# Nanobody substitutions at the strand face of an archaeal S26 peptidase domain

A threonine is the most distinctive residue of this site on the target, an archaeal peptidase S26 domain-containing protein. Sitting where a loop runs into a strand, it offers the starting nanobody a hydroxyl group, backbone hydrogen bonding and a small surface for packing. Every interface described here is model-generated, and every effect on binding is predicted from those models rather than measured.

Target sequence: MEKLHVTIRGTSMLPSLKDGQDIICTVYCGQEISVGQVVIFTHPFDNNITAAKRVKIVNDDKLFVEGDNPDPLSSDDSHNFGYIEISSVIAVAD

Starting nanobody: QVQLVESGGGLVQAGGSLRLSCAASGSTSGISMMGWYRQAPGKQRELVAAITADDWLIYADSVKGRFTLSRDNAKNTVYLQMNSLKPEDTAVYYCNVKIGRPYWGQGTQVTVSS

Predicted complex (target, then binder):
């Protein structure tokens, strides 16, 4: 199992993860994803944007994801763009 | 439609350094990620380091602290500075660029002797 170091950017995962924090992830390569895990993925509408969000719902090959930050203006997540394709996931963290 | 030109591989003694470069040309708009994978004989190709379009950095645990990935946006070029090389770093190193799907370089051999 290959572990990755990913440097978090942004504030949508506060207080859990801070901007600039290094986290240990596993490369996504088809393993099962569970509710409560954090996923690193490419934004569904802009491939220039990378995001980290927490999985709230798993529905077949789609994920509903949400930032941990309670400020509703701080997270562009599935409340805005809907479910993401699981194929857009780069890495997974517990 | 995308051409990747890799350079910088070679033979080096353990503890030494090498710098790899990869320049992307052609239809390069929309690159979401650039980086390096490697494949040793009998092993699967594995991610070494990558940088996203918005500057998220990703390193394999085995190279963190020893390898440094950097990017020159004006040239669509990534560099991998490989320090404190070990025999287990011996592999073919492949440049990778993702534009919807992955594109791969031809690979450059890195050999680290003990």
């Amino acid at each position: 199992m290959e572990k990755l170091h990913v440097t978090i950017r942004g504030t949508s995962m506060l207080p859990s993860l801070k901007d600039g924090q290094d986290i240990i992830c596993t490369v996504y390569c088809g393993q099962e994803i569970s509710v409560g895990q954090v996923v690193i993925f490419t934004h569904p509408f802009d491939n220039n944007i990378t995001a980290a969000k927490r999985v709230k719902i798993v529905n077949d090959d789609k994920l509903f994801v949400e930032g941990d930050n309670p400020d509703p203006l701080s997270s562009d997540d599935s409340h805005n763009f809907g479910y993401i394709e699981i194929s857009s996931v780069i890495a997974v963290a517990d | 439609q995308v051409q990747l030109v890799e350079s910088g591989g070679g033979l080096v003694q353990a503890g030494g350094s090498l710098r790899l470069s990869c320049a992307a040309s052609g239809s390069t708009s929309g690159i979401s990620m650039m980086g390096w994978y490697r494949q040793a004989p009998g092993k699967q190709r594995e991610l070494v380091a990558a940088i996203t379009a918005d500057d998220w950095l990703i390193y394999a645990d085995s190279v963190k602290g020893r390898f440094t990935l950097s990017r020159d946006n004006a040239k669509n070029t990534v560099y991998l500075q490989m320090n404190s090389l070990k025999p287990e770093d011996t592999a073919v190193y492949y440049c990778n660029v993702k534009i919807g799907r992955p594109y791969w370089g031809q690979g450059t051999q890195v050999t680290v002797s003990s």

Residues are numbered sequentially along each chain, not by an antibody scheme. The threonine, target T50, meets binder T52, D54 and W56 in CDR2, the second hypervariable loop. Further along, the backbones of binder L57, Y59 and D61 pair with target T7, H5 and K3, as neighbouring strands do in a sheet. Each trial modifies the best design so far, called the reference, and is compared with it.

## Trial 1: D55E, L57Y and I58L

In the starting CDR2, D55 grazes target R9, L57 pairs with the backbone of target T7, and I58 rests against target L4 and V6. With these substitutions the design ranks higher and becomes the reference.

E55 and the unchanged D54 each gain a backbone hydrogen bond to target R9. Y57 only brushes the target strand, losing the pairing, and L58 retains target V6 but not L4. The bonds to R9 may outweigh these losses, although no single substitution can be credited.

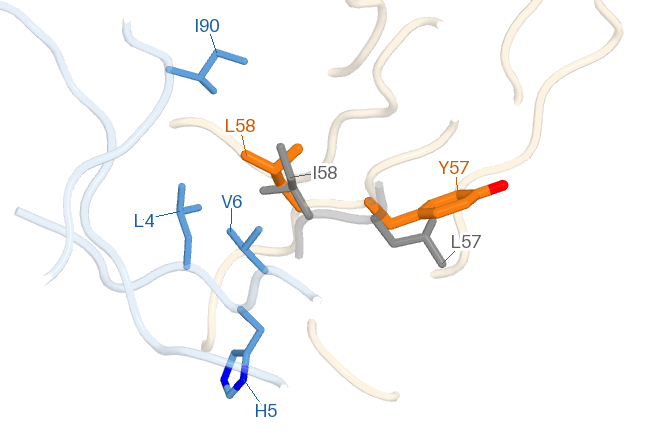
I58L and L57Y beside target L4, H5, V6 and I90, with old side chains in gray, new ones in orange and target residues in blue. In every panel, a dashed line is a polar contact in that particular model; a bond that most other predictions lack is treated as absent in the text.

## Trial 2: G30N, W56F and L58I

G30 in CDR1 bonds through its backbone to target N47. W56 lies against a largely nonpolar patch formed by target V6, I8, R9, I40, T50, A51 and A52, and L58 touches V6. The variant ranks far lower and is set aside.

No reliable binding geometry emerges. The smaller ring at position 56 may cover the patch less well, but this trial cannot separate the substitutions.

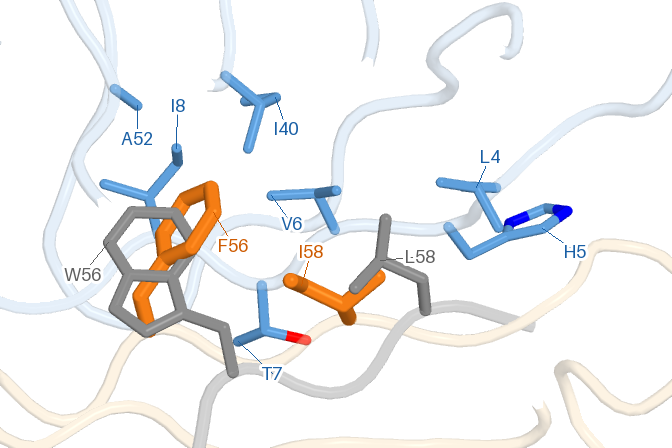
W56F and L58I with target L4 to I8, I40 and A52.

## Trial 3: G30L

Leucine replaces the CDR1 glycine whose backbone bonds to target N47. Predicted affinity is essentially unchanged, and the reference stands.

L30 makes the same bond, while binder D54 loses its backbone bond to target R9. A main-chain contact need not depend on the side chain, which probably explains the tolerance.

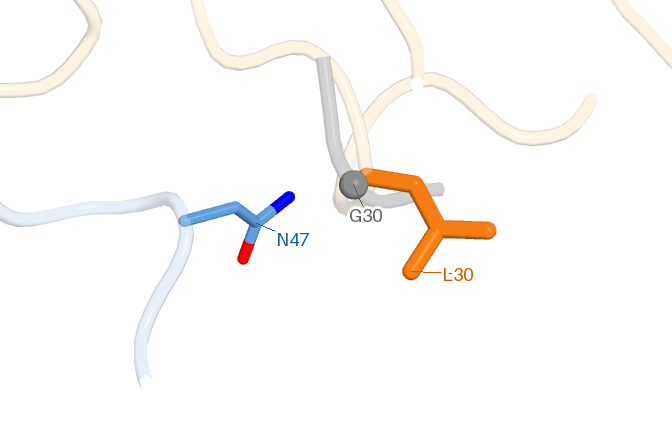
G30L beside target N47.

## Trial 4: I31L, D54Y and E55Q

I31 in CDR1 skims target N47. D54 fits against target N48, I49 and T50, hydrogen bonding to both the side chain and backbone of T50, and it shares with E55 the backbone bonding to target R9. Predicted affinity falls sharply, so nothing is carried forward.

The model cannot place this nanobody with confidence. A bulky tyrosine may not fit where the short aspartate sits, though the other substitutions could contribute.

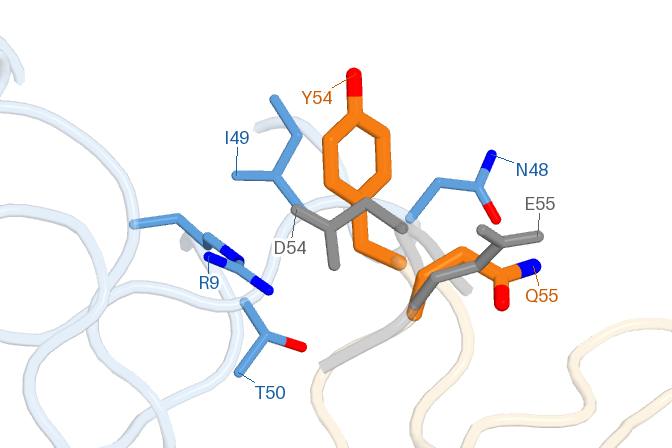
D54Y and E55Q with target R9, N48, I49 and T50.

## Trial 5: T52E, D54N and E55L

Binder T52 and D54 both touch and hydrogen bond to target T50, while the backbone of E55 engages target R9. This combination greatly underperforms the reference in silico and is dropped.

Its placement is too uncertain for contacts to be read. One possibility is that a long, charged glutamate cannot occupy the space of a compact threonine against T50.

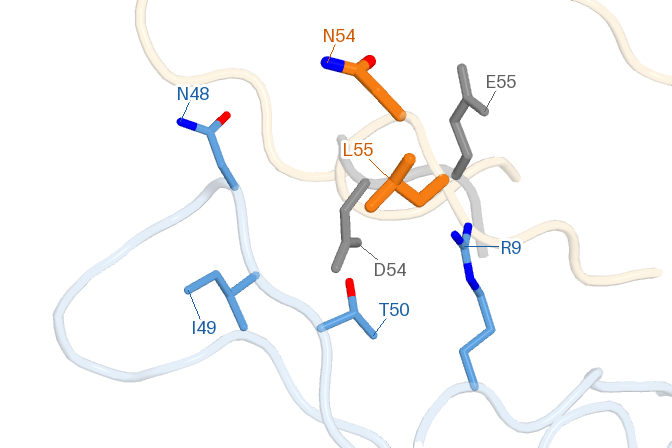
D54N and E55L, with the variant laid onto the reference pose, near target R9, N48, I49 and T50.

## Trial 6: D54N

Here the only substitution turns the aspartate that contacts target R9 and N48 to T50 into its neutral amide. The design ranks lower, and the reference keeps D54.

N54 still touches target I49 and T50 and bonds to the T50 backbone, but loses N48, R9 and the bond to the T50 side chain. Binder G30, M33 and L47 also lose their contacts with target N47, I90 and V27, respectively. New bonds from W56 to the T50 backbone and from the Y57 backbone to target T7 apparently do not compensate in this background.

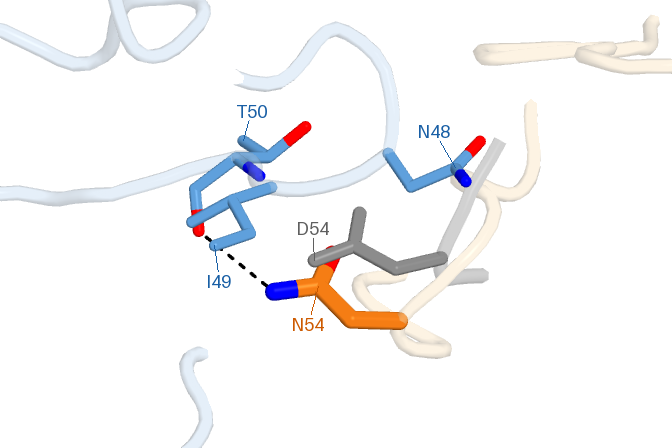
D54N beside target N48, I49 and T50.

## Trial 7: W56F

The tryptophan spanning the target patch around I8, I40 and A52 becomes phenylalanine. A large decrease in predicted affinity follows, and the reference is retained.

No dependable complex is obtained. Phenylalanine is aromatic but has less surface than tryptophan, and with these CDR2 neighbours it may be unable to seat the loop. This substitution could by itself account for trial 2.

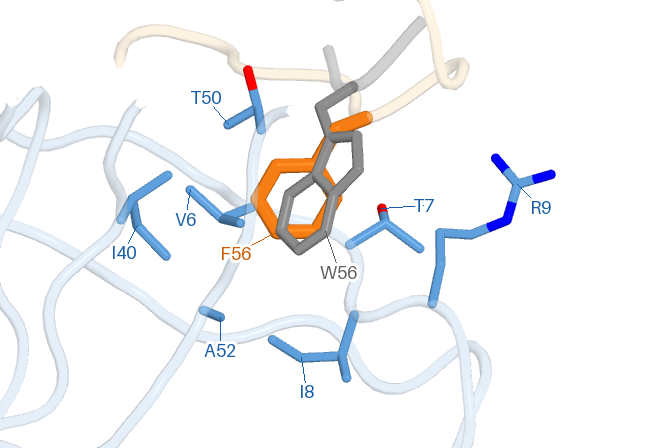
W56F among target V6 to R9, I40, T50 and A52.

## Trial 8: D54Y, W56S and Y59N

D54 bonds to target T50, W56 covers the nonpolar patch, and Y59 pairs with the backbone of target H5. Ranking far below the reference, the variant is discarded.

The model finds no convincing way to dock it. Serine would leave most of the patch uncovered, and tyrosine at position 54 may crowd the target loop, but their effects are confounded with that of Y59N.

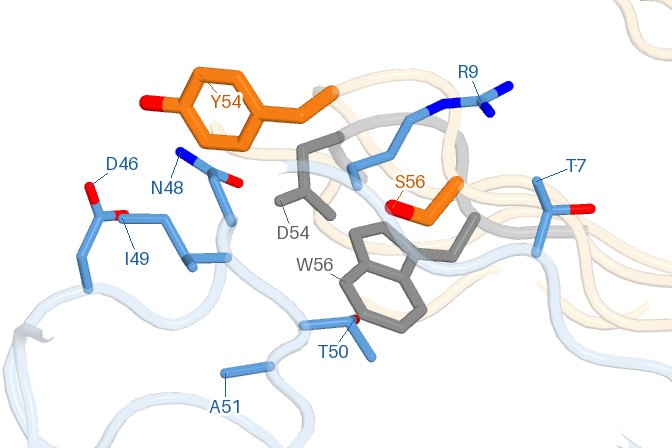
W56S and D54Y with target T7, R9, D46 and N48 to A51.

## Trial 9: A53L

A53 in CDR2 sets its methyl group against target N48. With leucine there, predicted affinity falls steeply, so alanine stays.

L53 still touches N48, but binder S32 loses target N47 and binder M33 loses target I90. The larger side chain plausibly acts as a wedge, holding CDR1 away from the surface.

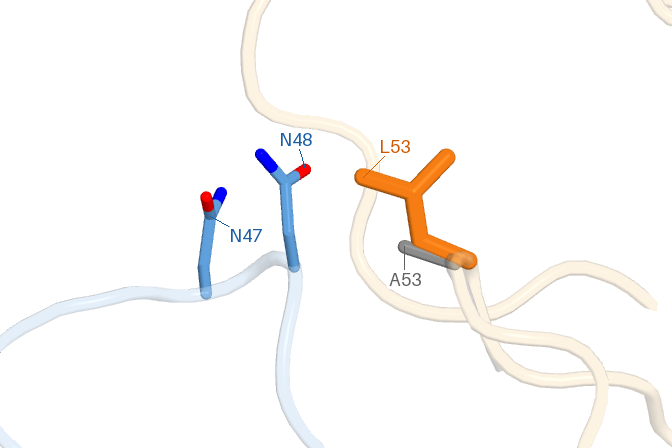
A53L beside target N47 and N48.

## Trial 10: D54N, W56F and Y57L

In the reference, D54 bonds to target R9 and T50, W56 fills the patch, and Y57 lightly brushes target H5 to T7. The variant outperforms the reference in silico and replaces it.

L57, the starting residue, recovers the backbone pairing with T7. F56 keeps all of the patch except V6, and N54 holds I49 and T50, including the bond to the T50 backbone. The peripheral contacts of binder G30, M33 and L47 are lost, as in trial 6.

D54N and W56F each rank lower alone, so their effects clearly depend on context. Leucine at position 57 may let the loop settle so that the smaller ring fits, but Y57L is not tested alone and the contacts do not fully explain the reversal.

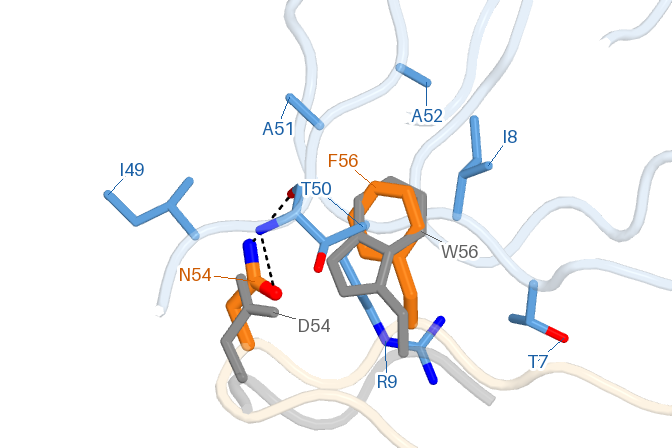
W56F and D54N with target T7 to R9 and I49 to A52.

## Trial 11: S32G, N54L and L57S

S32 in CDR1 leans on target N47, N54 bonds to the backbone of target T50, and L57 pairs with target T7. Predicted affinity decreases greatly, leaving the reference in place.

The binding mode is unresolved. Leucine has no side-chain group with which to bond to T50, and glycine and serine may loosen their loops; any of these could matter.

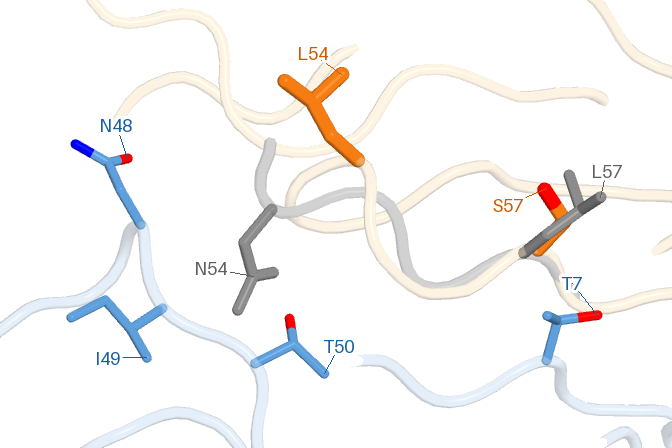
N54L and L57S, with the variant superimposed on the reference pose, near target T7, N48, I49 and T50.

## Trial 12: Y59L

Y59, at the end of CDR2, pairs through its backbone with target H5. On substitution with leucine, predicted affinity rises, and this design becomes the reference.

L59 preserves the pairing, while its neighbour L58 shifts from target V6 to L4. Since L59 gains no contact of its own, the benefit may be indirect, arising from a small adjustment in how the strands lie together.

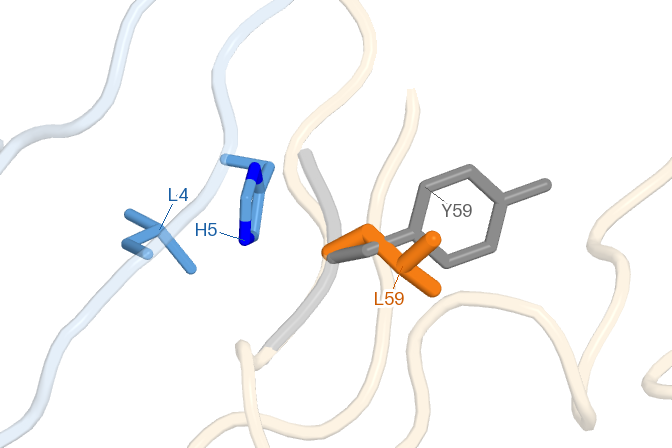
Y59L beside target L4 and H5.

## Trial 13: P102D

P102 in CDR3 has no persistent contact with the target. The aspartate variant ranks about level with the reference and is not adopted.

D102 likewise makes no lasting contact, although binder S32 picks up packing against target N47. The position probably lies too far outside the interface for its charge to matter.

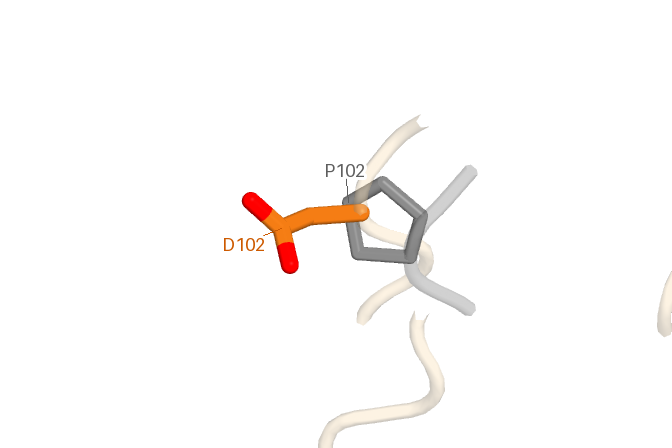
P102D, with no target residue near enough to be drawn.

## Trial 14: T52P, E55G and L57S

T52 rests on target T50, while E55 and L57 use their backbones to bond to target R9 and T7. In silico the variant underperforms by a wide margin, and the reference is unchanged.

No trustworthy arrangement is predicted. Proline restricts the backbone and glycine frees it, so together they may reshape CDR2. L57S, also present in trial 11, is another candidate.

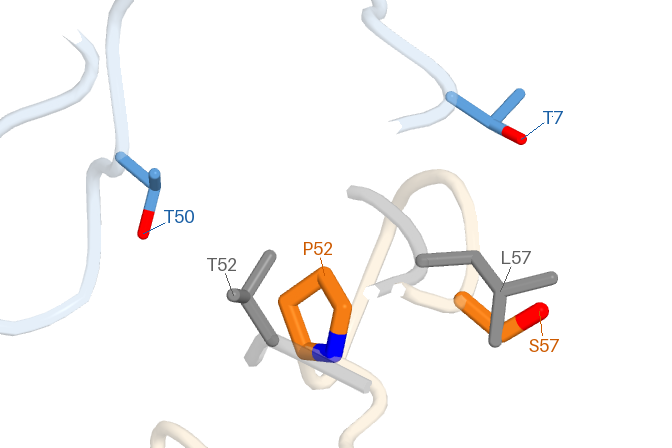
L57S and T52P, with the variant laid onto the reference pose, near target T7 and T50.

## Trial 15: G30N

In the present reference, G30 makes only glancing contact with target N48. Asparagine leaves predicted affinity about the same, so glycine is kept.

N30 forms a hydrogen bond to N48. At the rim of an interface such a bond may merely replace one to water, and the result agrees with the tolerance of leucine here.

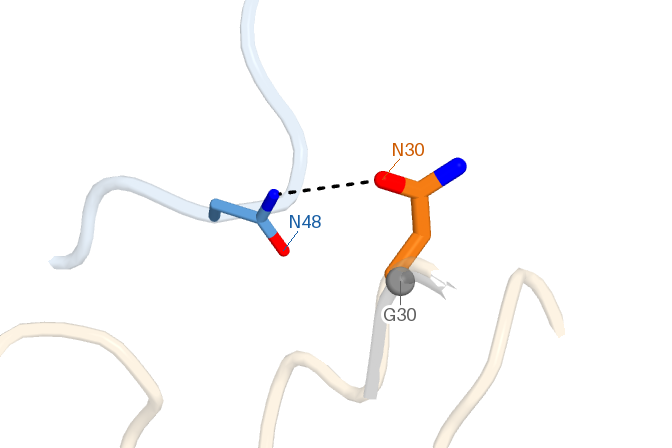
G30N beside target N48.

## Trial 16: T52H, E55Q and F56S

T52 touches target T50, E55 bonds through its backbone to target R9, and F56 occupies the nonpolar patch. The design ranks far lower and is not retained.

Its position on the target cannot be established. Loss of the aromatic ring is a likely cause, as in trial 8, although histidine may also crowd T50 and E55Q cannot be excluded.

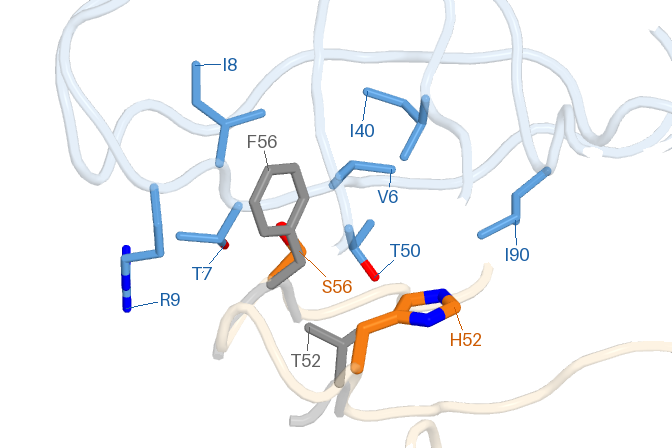
F56S and T52H with target V6 to R9, I40, T50 and I90.

## The final design

The best design overall is that of trial 12, which ranks far higher than the start. It carries D54N, D55E, W56F, I58L and Y59L, with position 57 back at leucine, and its interface is predicted with confidence.

Final nanobody: QVQLVESGGGLVQAGGSLRLSCAASGSTSGISMMGWYRQAPGKQRELVAAITANEFLLLADSVKGRFTLSRDNAKNTVYLQMNSLKPEDTAVYYCNVKIGRPYWGQGTQVTVSS

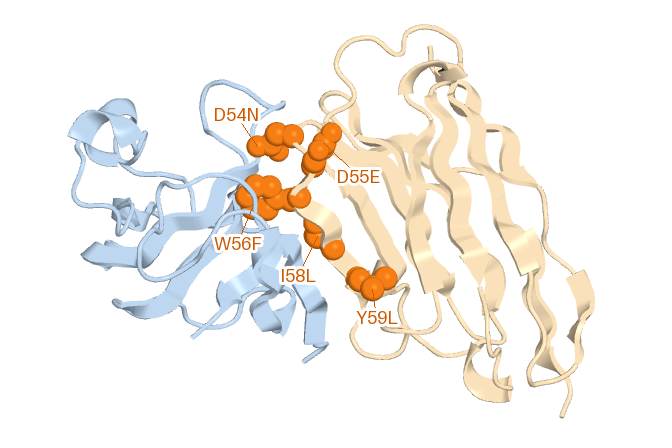
The whole final complex, with the target in pale blue, the binder in pale orange and side chains that differ from the start as orange spheres.

## What this target wants from a binder

The predictions favor a binder that pairs with the target's N-terminal strand through CDR2 and the adjoining framework. The backbones of binder positions 55, 57, 59 and 61 bond to target R9, T7, H5 and K3, and the best design has leucines at 57 to 59. Binder L47 and L58 cover target L4, while binder K64 bonds to target H5 and forms a salt bridge with target D22. These framework residues are untested, as is binder E46, which sits near the like-charged target E2.

Around target T50, the predictions favor an aromatic ring at binder position 56, a short hydrogen-bonding side chain at 54, and compact residues such as threonine and alanine at 52 and 53. These choices are coupled, since N54 and F56 are favored together alongside L57 but disfavored singly alongside Y57. Binder positions 30 and 102 appear indifferent to the single substitutions tried.

The predictions argue against leucine at position 53. On the weaker evidence of combined substitutions, they also argue against replacing T52, placing tyrosine or leucine at 54, and placing serine at 56 or 57.